# Substitutions in a minibinder directed at a phosphate ABC transporter substrate-binding protein

Target, from a Gammaproteobacteria bacterium: MKNKIRHPPLLVVFLMALLSHAAPSYCDILIIINPNNPTTELTKEAVKNIFLGRLTRFPDSDLRVSPIEIKQDNPQKHRFYKIIANKSVNKINRYWARYLFTGKMSPPKKLLSNQEIIDEIMNNPSGVSYIDSKDVTSSVKVVLTLQEE

Starting minibinder, 94 residues: GSFTIDIDGEEIGITPEDAFKLVLEEAIERFEEGYNRVIIFYKESEELSYAFRAEPLDEDGLLYLIRILRITSEGIEEFSFTITKEEMEEIIEQ

Computed backbone of the complex, before any changes:
């Protein structure tokens, strides 16, 4: 049935504009690896297991994984762990504290900036990290894009 | 082996200081039962947790290494020191 009013009232148009005015700008989280690593794609589940220490080799090669992340408590890290594991960074740190005391697993390597992460990925064929899309460069290979749901 | 306890501080109504005394007490008792370390994971809140680990450094259980982790969203901070069984007993009695 197409017999609707074609000119919505100015109030409805204003309300729609108002609702969209403060919409947050979201950047994707990109999973990055060395360009010489033969892996072309990673699943969200593989990335989760890599960063939780449960997966120790790339799925389609013999390379060991070397997970790397930002040291600082920042929005990039919080978004990453919320998306891949539905966990707060506090819960992730409690997870790793348990393995530091009881287990044989090591947490991801910590670096101080996204530039250091990119440099490490460029020089480490086993490296894997996550980075905000606004900070990525063409020197690394993207194997998964994570978007908020 | 290891003897491990998980504590939710809000649910049980005990402090981090109580959990620290508990790891010392359990370390002495569990040594007699053949454990070579005691670990307590203590959650204070969603933002702050501690982990305490006590293990003997000698065959007679007279000197212990204590490791403490402070766990927040900023990371994991570790403190460690050695302590004698006698000093542990003095702390427990306080």

The site is mostly helical, and the binder meets it with its strands and their connecting loops. Target Trp96, Ala97 and Phe101 offer a hydrophobic surface, with Phe101 surrounded by binder Ile39, Ala51, Arg53, Arg67 and Leu69. Target Arg94 and Arg98 supply positive charge, while target Asp73 sits in a loop beside the helical surface.

All structures and outcomes here are computed, and none of these binders has been made or assayed. Below, target residues are labelled as such, and all others belong to the binder.

## Round 1: asparagine in place of Glu46, serine in place of Gly75

This pair underperforms the starting design in silico. Loop residue Glu46 forms a salt bridge with target Arg94 and a backbone hydrogen bond with target Asn90, while Gly75 grazes target Asn93. The variant cannot be placed reliably, but losing the negative charge is a plausible cost.

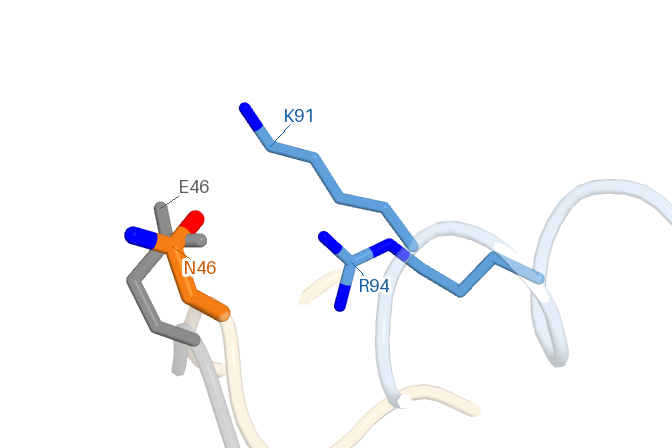
Asparagine (orange) in place of Glu46 (gray), overlaid on the earlier pose, with target Lys91 and Arg94 (blue). These views use one predicted model apiece and draw its polar contacts as dashes; some don't hold up in repeat predictions, and the text doesn't count them.

## Round 2: tyrosine in place of Asp6

The substitution is predicted to destabilize the complex. On strand 1, Asp6 makes a salt bridge with target Arg98. A bulky, neutral ring cannot reproduce that pairing, which may explain why no convincing binding geometry emerges.

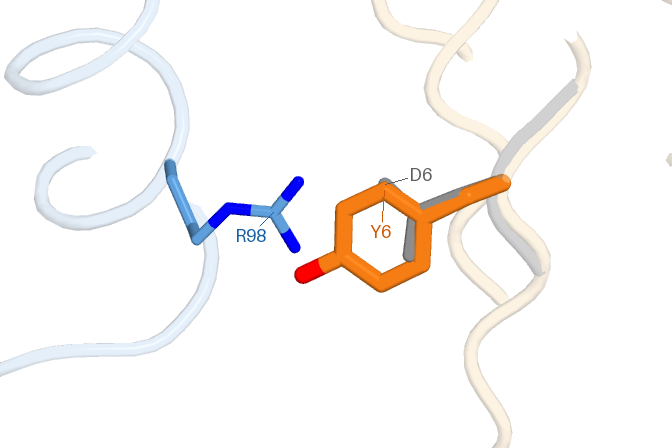
Tyrosine in place of Asp6, overlaid on the earlier pose, with target Arg98.

## Round 3: alanine in place of Ser45, arginine in place of Thr72

In silico, the variant underperforms the running best. Ser45 only brushes target Arg94, and Thr72, on strand 4, has a backbone hydrogen bond with target Asn93. The new contacts are uncertain, though another arginine may be unwelcome near this basic helix.

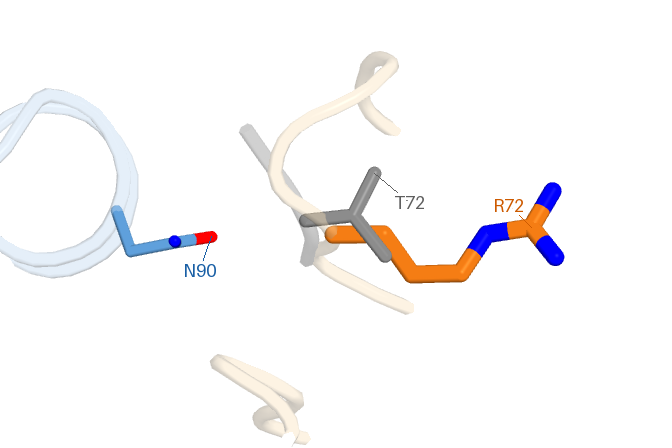
Arginine in place of Thr72, overlaid on the earlier pose, with target Asn90.

## Round 4: tyrosine in place of Lys43, methionine in place of Leu69

Together these are predicted to destabilize the complex. Lys43 lies near the like charge of target Arg94, and Leu69, on strand 4, rests against target Ala97 and Phe101. Poorer packing by flexible methionine could outweigh any relief of repulsion, but there is no dependable pose, and tyrosine could also be responsible.

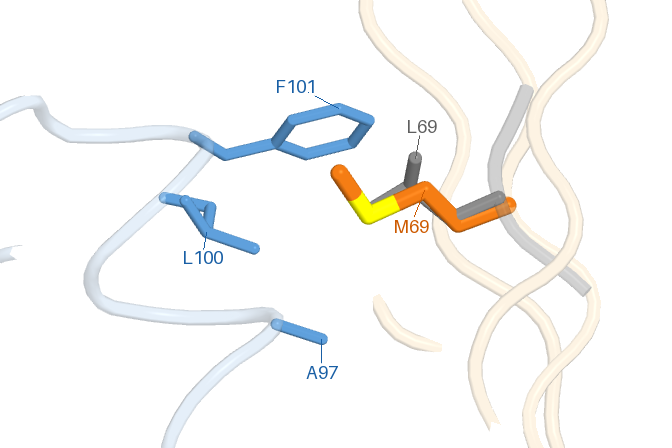
Methionine in place of Leu69, with target Ala97, Leu100 and Phe101.

## Round 5: tyrosine in place of Arg37, glutamine in place of Glu46

The combination underperforms in silico. Arg37, on strand 2, hardly reaches target Phe101. Glutamine keeps the length of Glu46 but not the charge that pairs with target Arg94. The variant's placement is unresolved; as in round 1, the charge may matter, but a second substitution clouds the comparison.

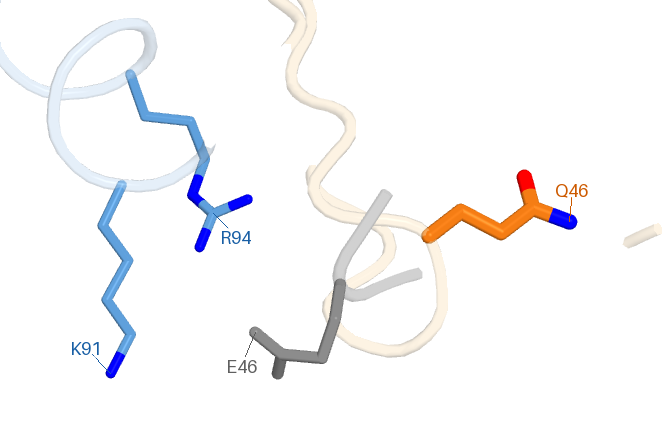
Glutamine in place of Glu46, overlaid on the earlier pose, with target Lys91 and Arg94.

## Round 6: methionine in place of Ile39, aspartate in place of Ser45

A less stable complex is predicted. Both positions lie on strand 2, where Ile39 presses against target Phe101. Aspartate could in principle attract target Arg94, yet the variant finds no clear pose, perhaps because methionine fits the aromatic ring less well than branched isoleucine.

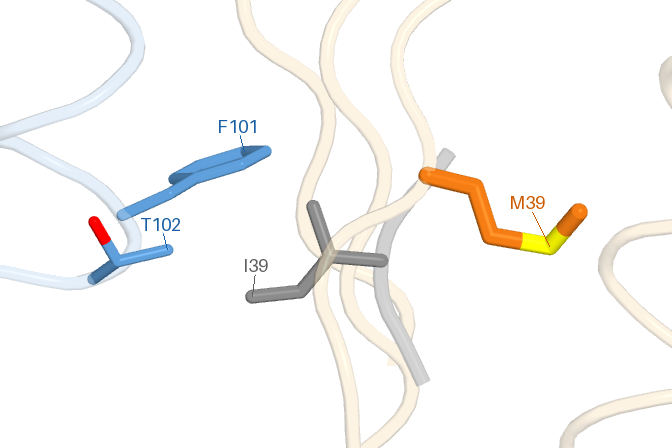
Methionine in place of Ile39, overlaid on the earlier pose, with target Phe101 and Thr102.

## Round 7: lysine in place of Leu69, threonine in place of Ser73

This variant underperforms in silico, leaving the starting design as the running best. Loop residue Ser73 hydrogen-bonds to target Asp73, lies against target Val89 and makes a backbone hydrogen bond with target Asn90. The new arrangement is uncertain. Threonine might crowd that spot, and lysine would bring charge to the hydrophobic contact of Leu69.

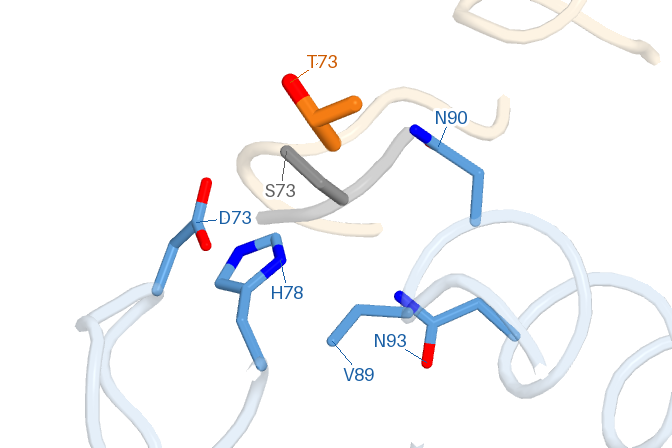
Threonine in place of Ser73, overlaid on the earlier pose, with target Asp73, His78, Val89, Asn90 and Asn93.

## Round 8: alanine in place of Glu74, arginine in place of Thr82

The pair is predicted to stabilize the complex, and both substitutions are carried forward. Glu74 holds a negative charge near target Asp73, whereas alanine merely brushes it. Elsewhere, Ile76 gains packing against target Leu100. Position 82, on strand 5, has no persistent target contact before or after, so relief of repulsion is the likelier explanation, although neither change is isolated.

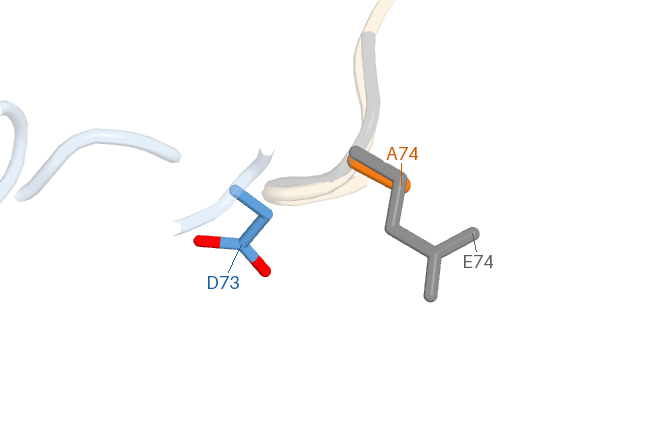
Alanine in place of Glu74, with target Asp73.

## Round 9: glutamine in place of Ser49, leucine in place of Thr72

Against the new running best, this design underperforms by a wide margin in silico. Ser49, on strand 3, sits against target Arg94, and Thr72 supplies the backbone hydrogen bond with target Asn93. No trustworthy pose results; larger side chains may keep the strands from approaching the helix.

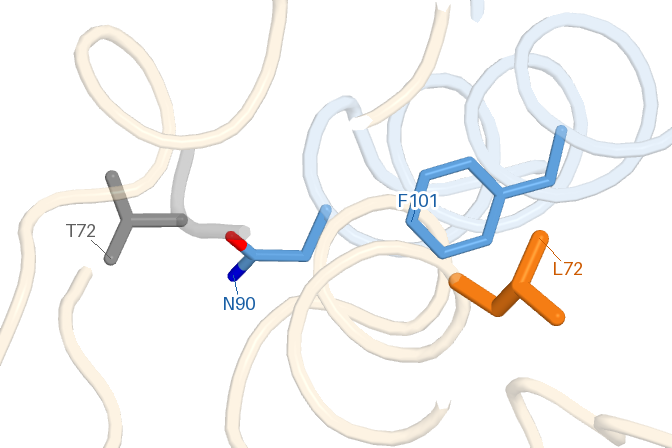
Leucine in place of Thr72, overlaid on the earlier pose, with target Asn90 and Phe101.

## Round 10: isoleucine in place of Phe52, leucine in place of Ser73

These substitutions are predicted to destabilize the complex greatly. Phe52, on strand 3, scarcely meets target Phe101 and may matter more to the binder's fold. Leucine lacks the hydroxyl that Ser73 offers target Asp73. With the geometry unresolved, either loss could contribute.

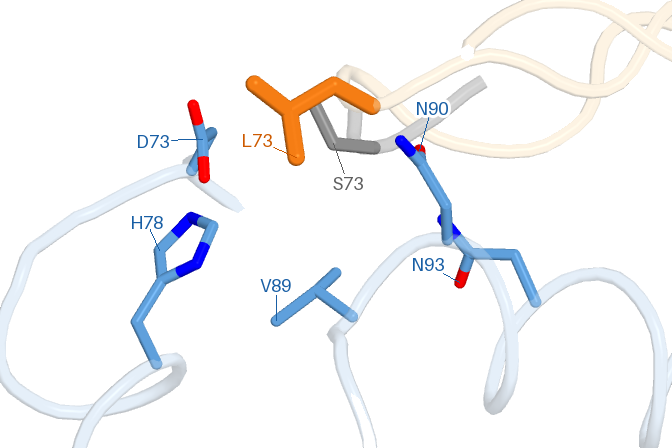
Leucine in place of Ser73, with target Asp73, His78, Val89, Asn90 and Asn93.

## Round 11: isoleucine in place of Thr4

Isoleucine outperforms threonine in silico and joins the running best. On strand 1, Thr4 grazes target Arg98, while Ile4 lightly touches both target Arg98 and Thr102. Extra nonpolar surface on a strand-favoring side chain may help, but such faint contacts do not fully explain the gain.

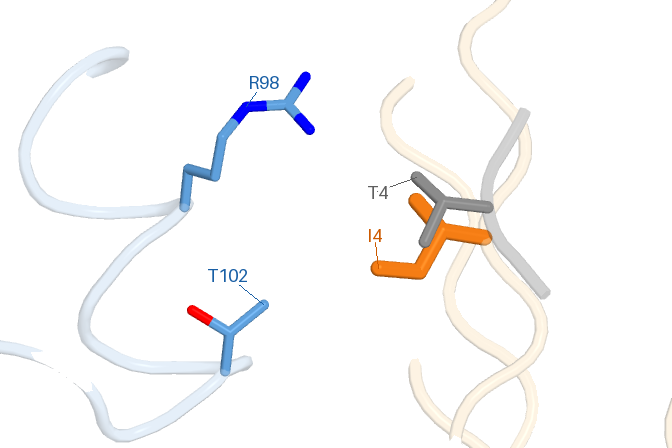
Isoleucine in place of Thr4, with target Arg98 and Thr102.

## Round 12: aspartate in place of Ser45, isoleucine in place of Leu69

The prediction is a much less stable complex. Isoleucine branches closer to the backbone than leucine, which could spoil the fit against target Ala97 and Phe101. However, the variant has no reliable pose, and aspartate at position 45, near target Arg94, also features in the round 6 loss.

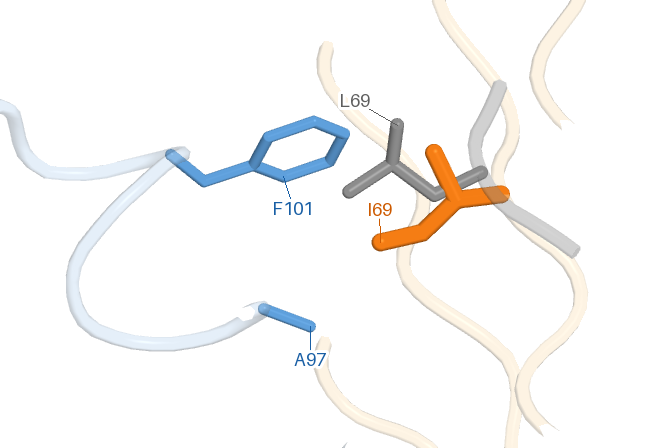
Isoleucine in place of Leu69, with target Ala97 and Phe101.

## Round 13: tyrosine in place of Ile39

This single substitution underperforms severely in silico. Tyrosine packs against target Phe101, as isoleucine does, so the contacts alone do not explain the drop. Taken with methionine in round 6, it suggests that this position prefers a compact, branched side chain.

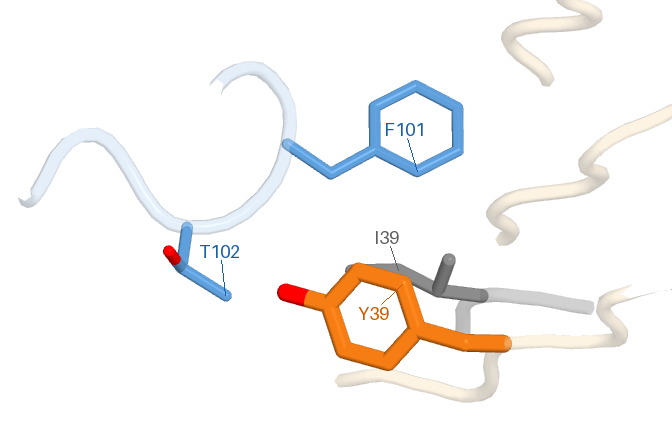
Tyrosine in place of Ile39, with target Phe101 and Thr102.

## Round 14: glutamate in place of Asp6, asparagine in place of Glu47

The two changes are predicted to destabilize the complex. Glu6 keeps the salt bridge with target Arg98, and loop position 47 still skims target Asn90. Phe41, however, loses the contact it makes with target Phe101 in the running best. The longer acid may shift neighboring packing, though an effect of Asn47 cannot be excluded.

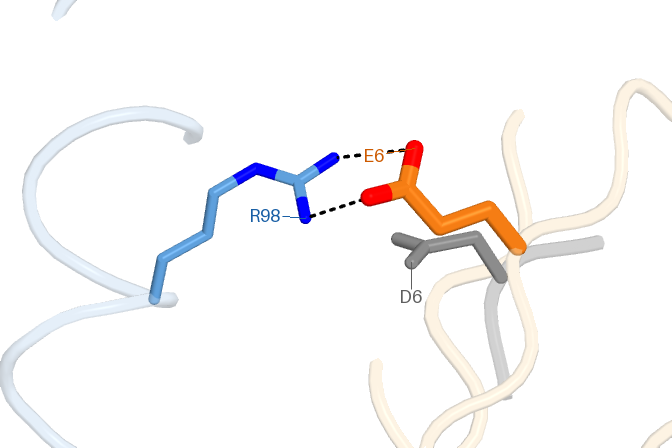
Glutamate in place of Asp6, with target Arg98.

## Round 15: methionine in place of Ala51, tyrosine in place of Arg67

In silico, this pair heavily underperforms the running best. Ala51 on strand 3 and Arg67 on strand 4 both line the space occupied by target Phe101. The variant cannot be positioned with confidence, possibly because added bulk leaves too little room for that ring.

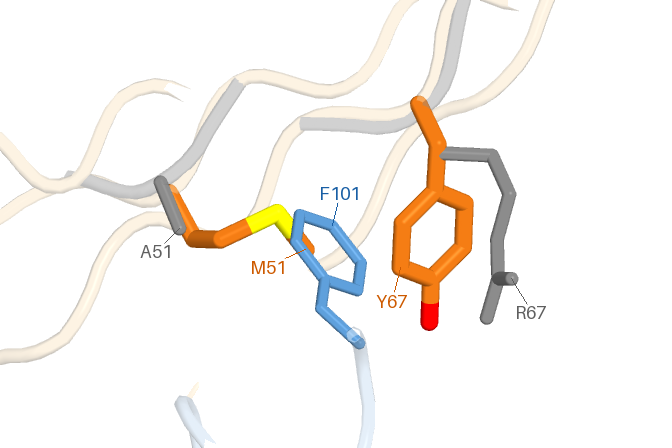
Methionine in place of Ala51 and tyrosine in place of Arg67, overlaid on the earlier pose, with target Phe101.

## Round 16: methionine in place of Arg67, tyrosine in place of Leu69

Strong destabilization of the complex is predicted. Both original side chains contact target Phe101, and Leu69 also covers target Ala97. The new contacts are undetermined, but since both replacements offer ample nonpolar surface, shape may matter more here than hydrophobicity alone.

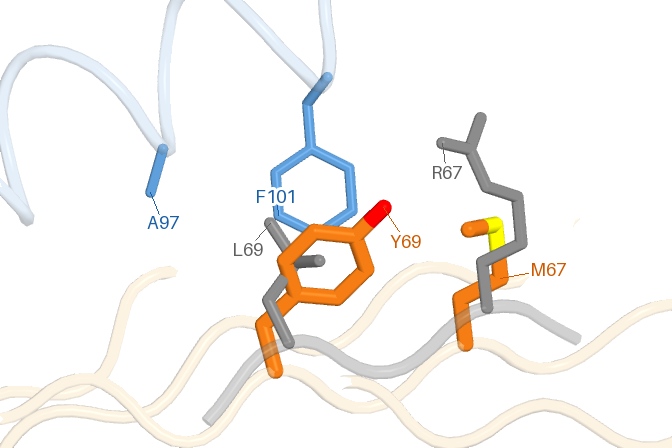
Methionine in place of Arg67 and tyrosine in place of Leu69, with target Ala97 and Phe101.

## Round 17: methionine in place of Ser2, threonine in place of Ile12

This variant far outperforms the running best in silico, and both substitutions are kept. Ser2 has no lasting target contact, whereas the longer methionine reaches from strand 1 to pack against target Thr102. Loop position 12 makes no steady contact in either form. The extended interface probably helps, although Thr12 may contribute indirectly.

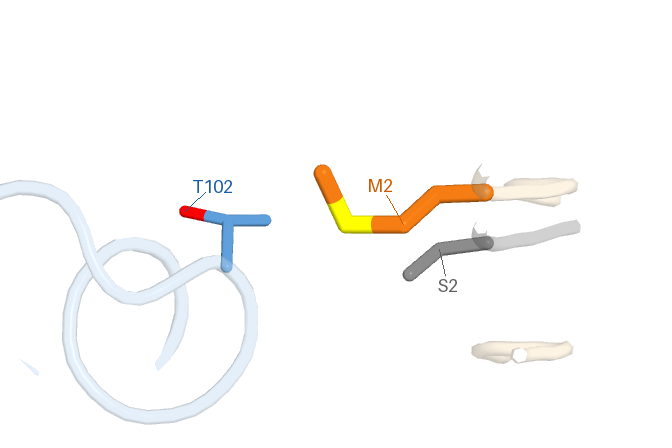
Methionine in place of Ser2, with target Thr102.

## Round 18: glycine in place of Ala74

Predicted stability is essentially unchanged, and alanine stays. Either residue only grazes target Lys71, Asp73 and Asn93. The methyl group appears dispensable, consistent with round 8 benefiting from removal of the acid.

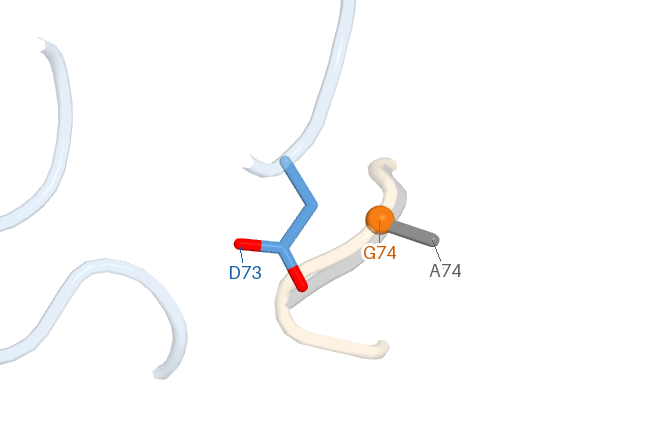
Glycine in place of Ala74, with target Asp73.

## The resulting design and the target's preferences

The overall best is the round 17 design: GMFIIDIDGEETGITPEDAFKLVLEEAIERFEEGYNRVIIFYKESEELSYAFRAEPLDEDGLLYLIRILRITSAGIEEFSFRITKEEMEEIIEQ

It carries Met2, Ile4, Thr12, Ala74 and Arg82, far outperforms the starting design in silico, and has a confidently predicted interface.

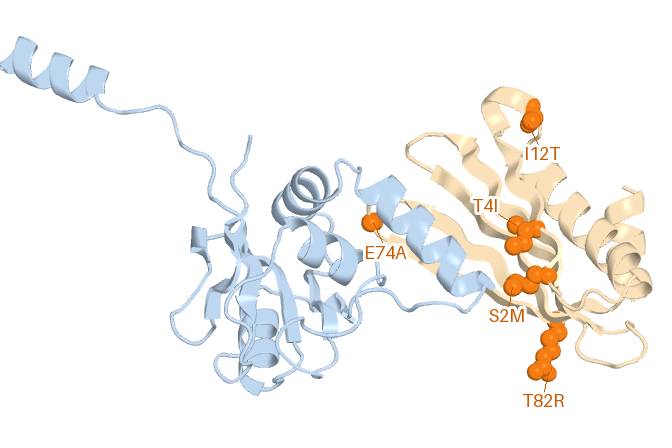
The whole final complex, with the target pale blue, the binder pale orange and side chains that differ from the start as orange spheres.

The predictions favor preserving the center of the interface and refining its edges. Target Phe101 is held by branched Ile39 and Leu69, small Ala51, aromatic Phe41 and the long side chains of Arg53 and Arg67, with Arg53 also hydrogen-bonding to its backbone. Ile71 and Ile76 continue the nonpolar packing along the helix.

Around this center, the favored design keeps aspartate at position 6 for target Arg98, glutamate at 46 and a small serine at 49 for target Arg94, threonine at 72 beside target Asn93, and serine at 73 for target Asp73. At the edges, the predictions favor hydrophobic side chains at positions 2 and 4, near target Thr102, and a small neutral residue at 74.

They disfavor tyrosine at position 6 or 39. On the less direct evidence of paired substitutions, they also argue against reshaping the pocket around target Phe101, neutralizing Glu46, enlarging positions 49, 72 or 73, and placing an acid next to target Asp73.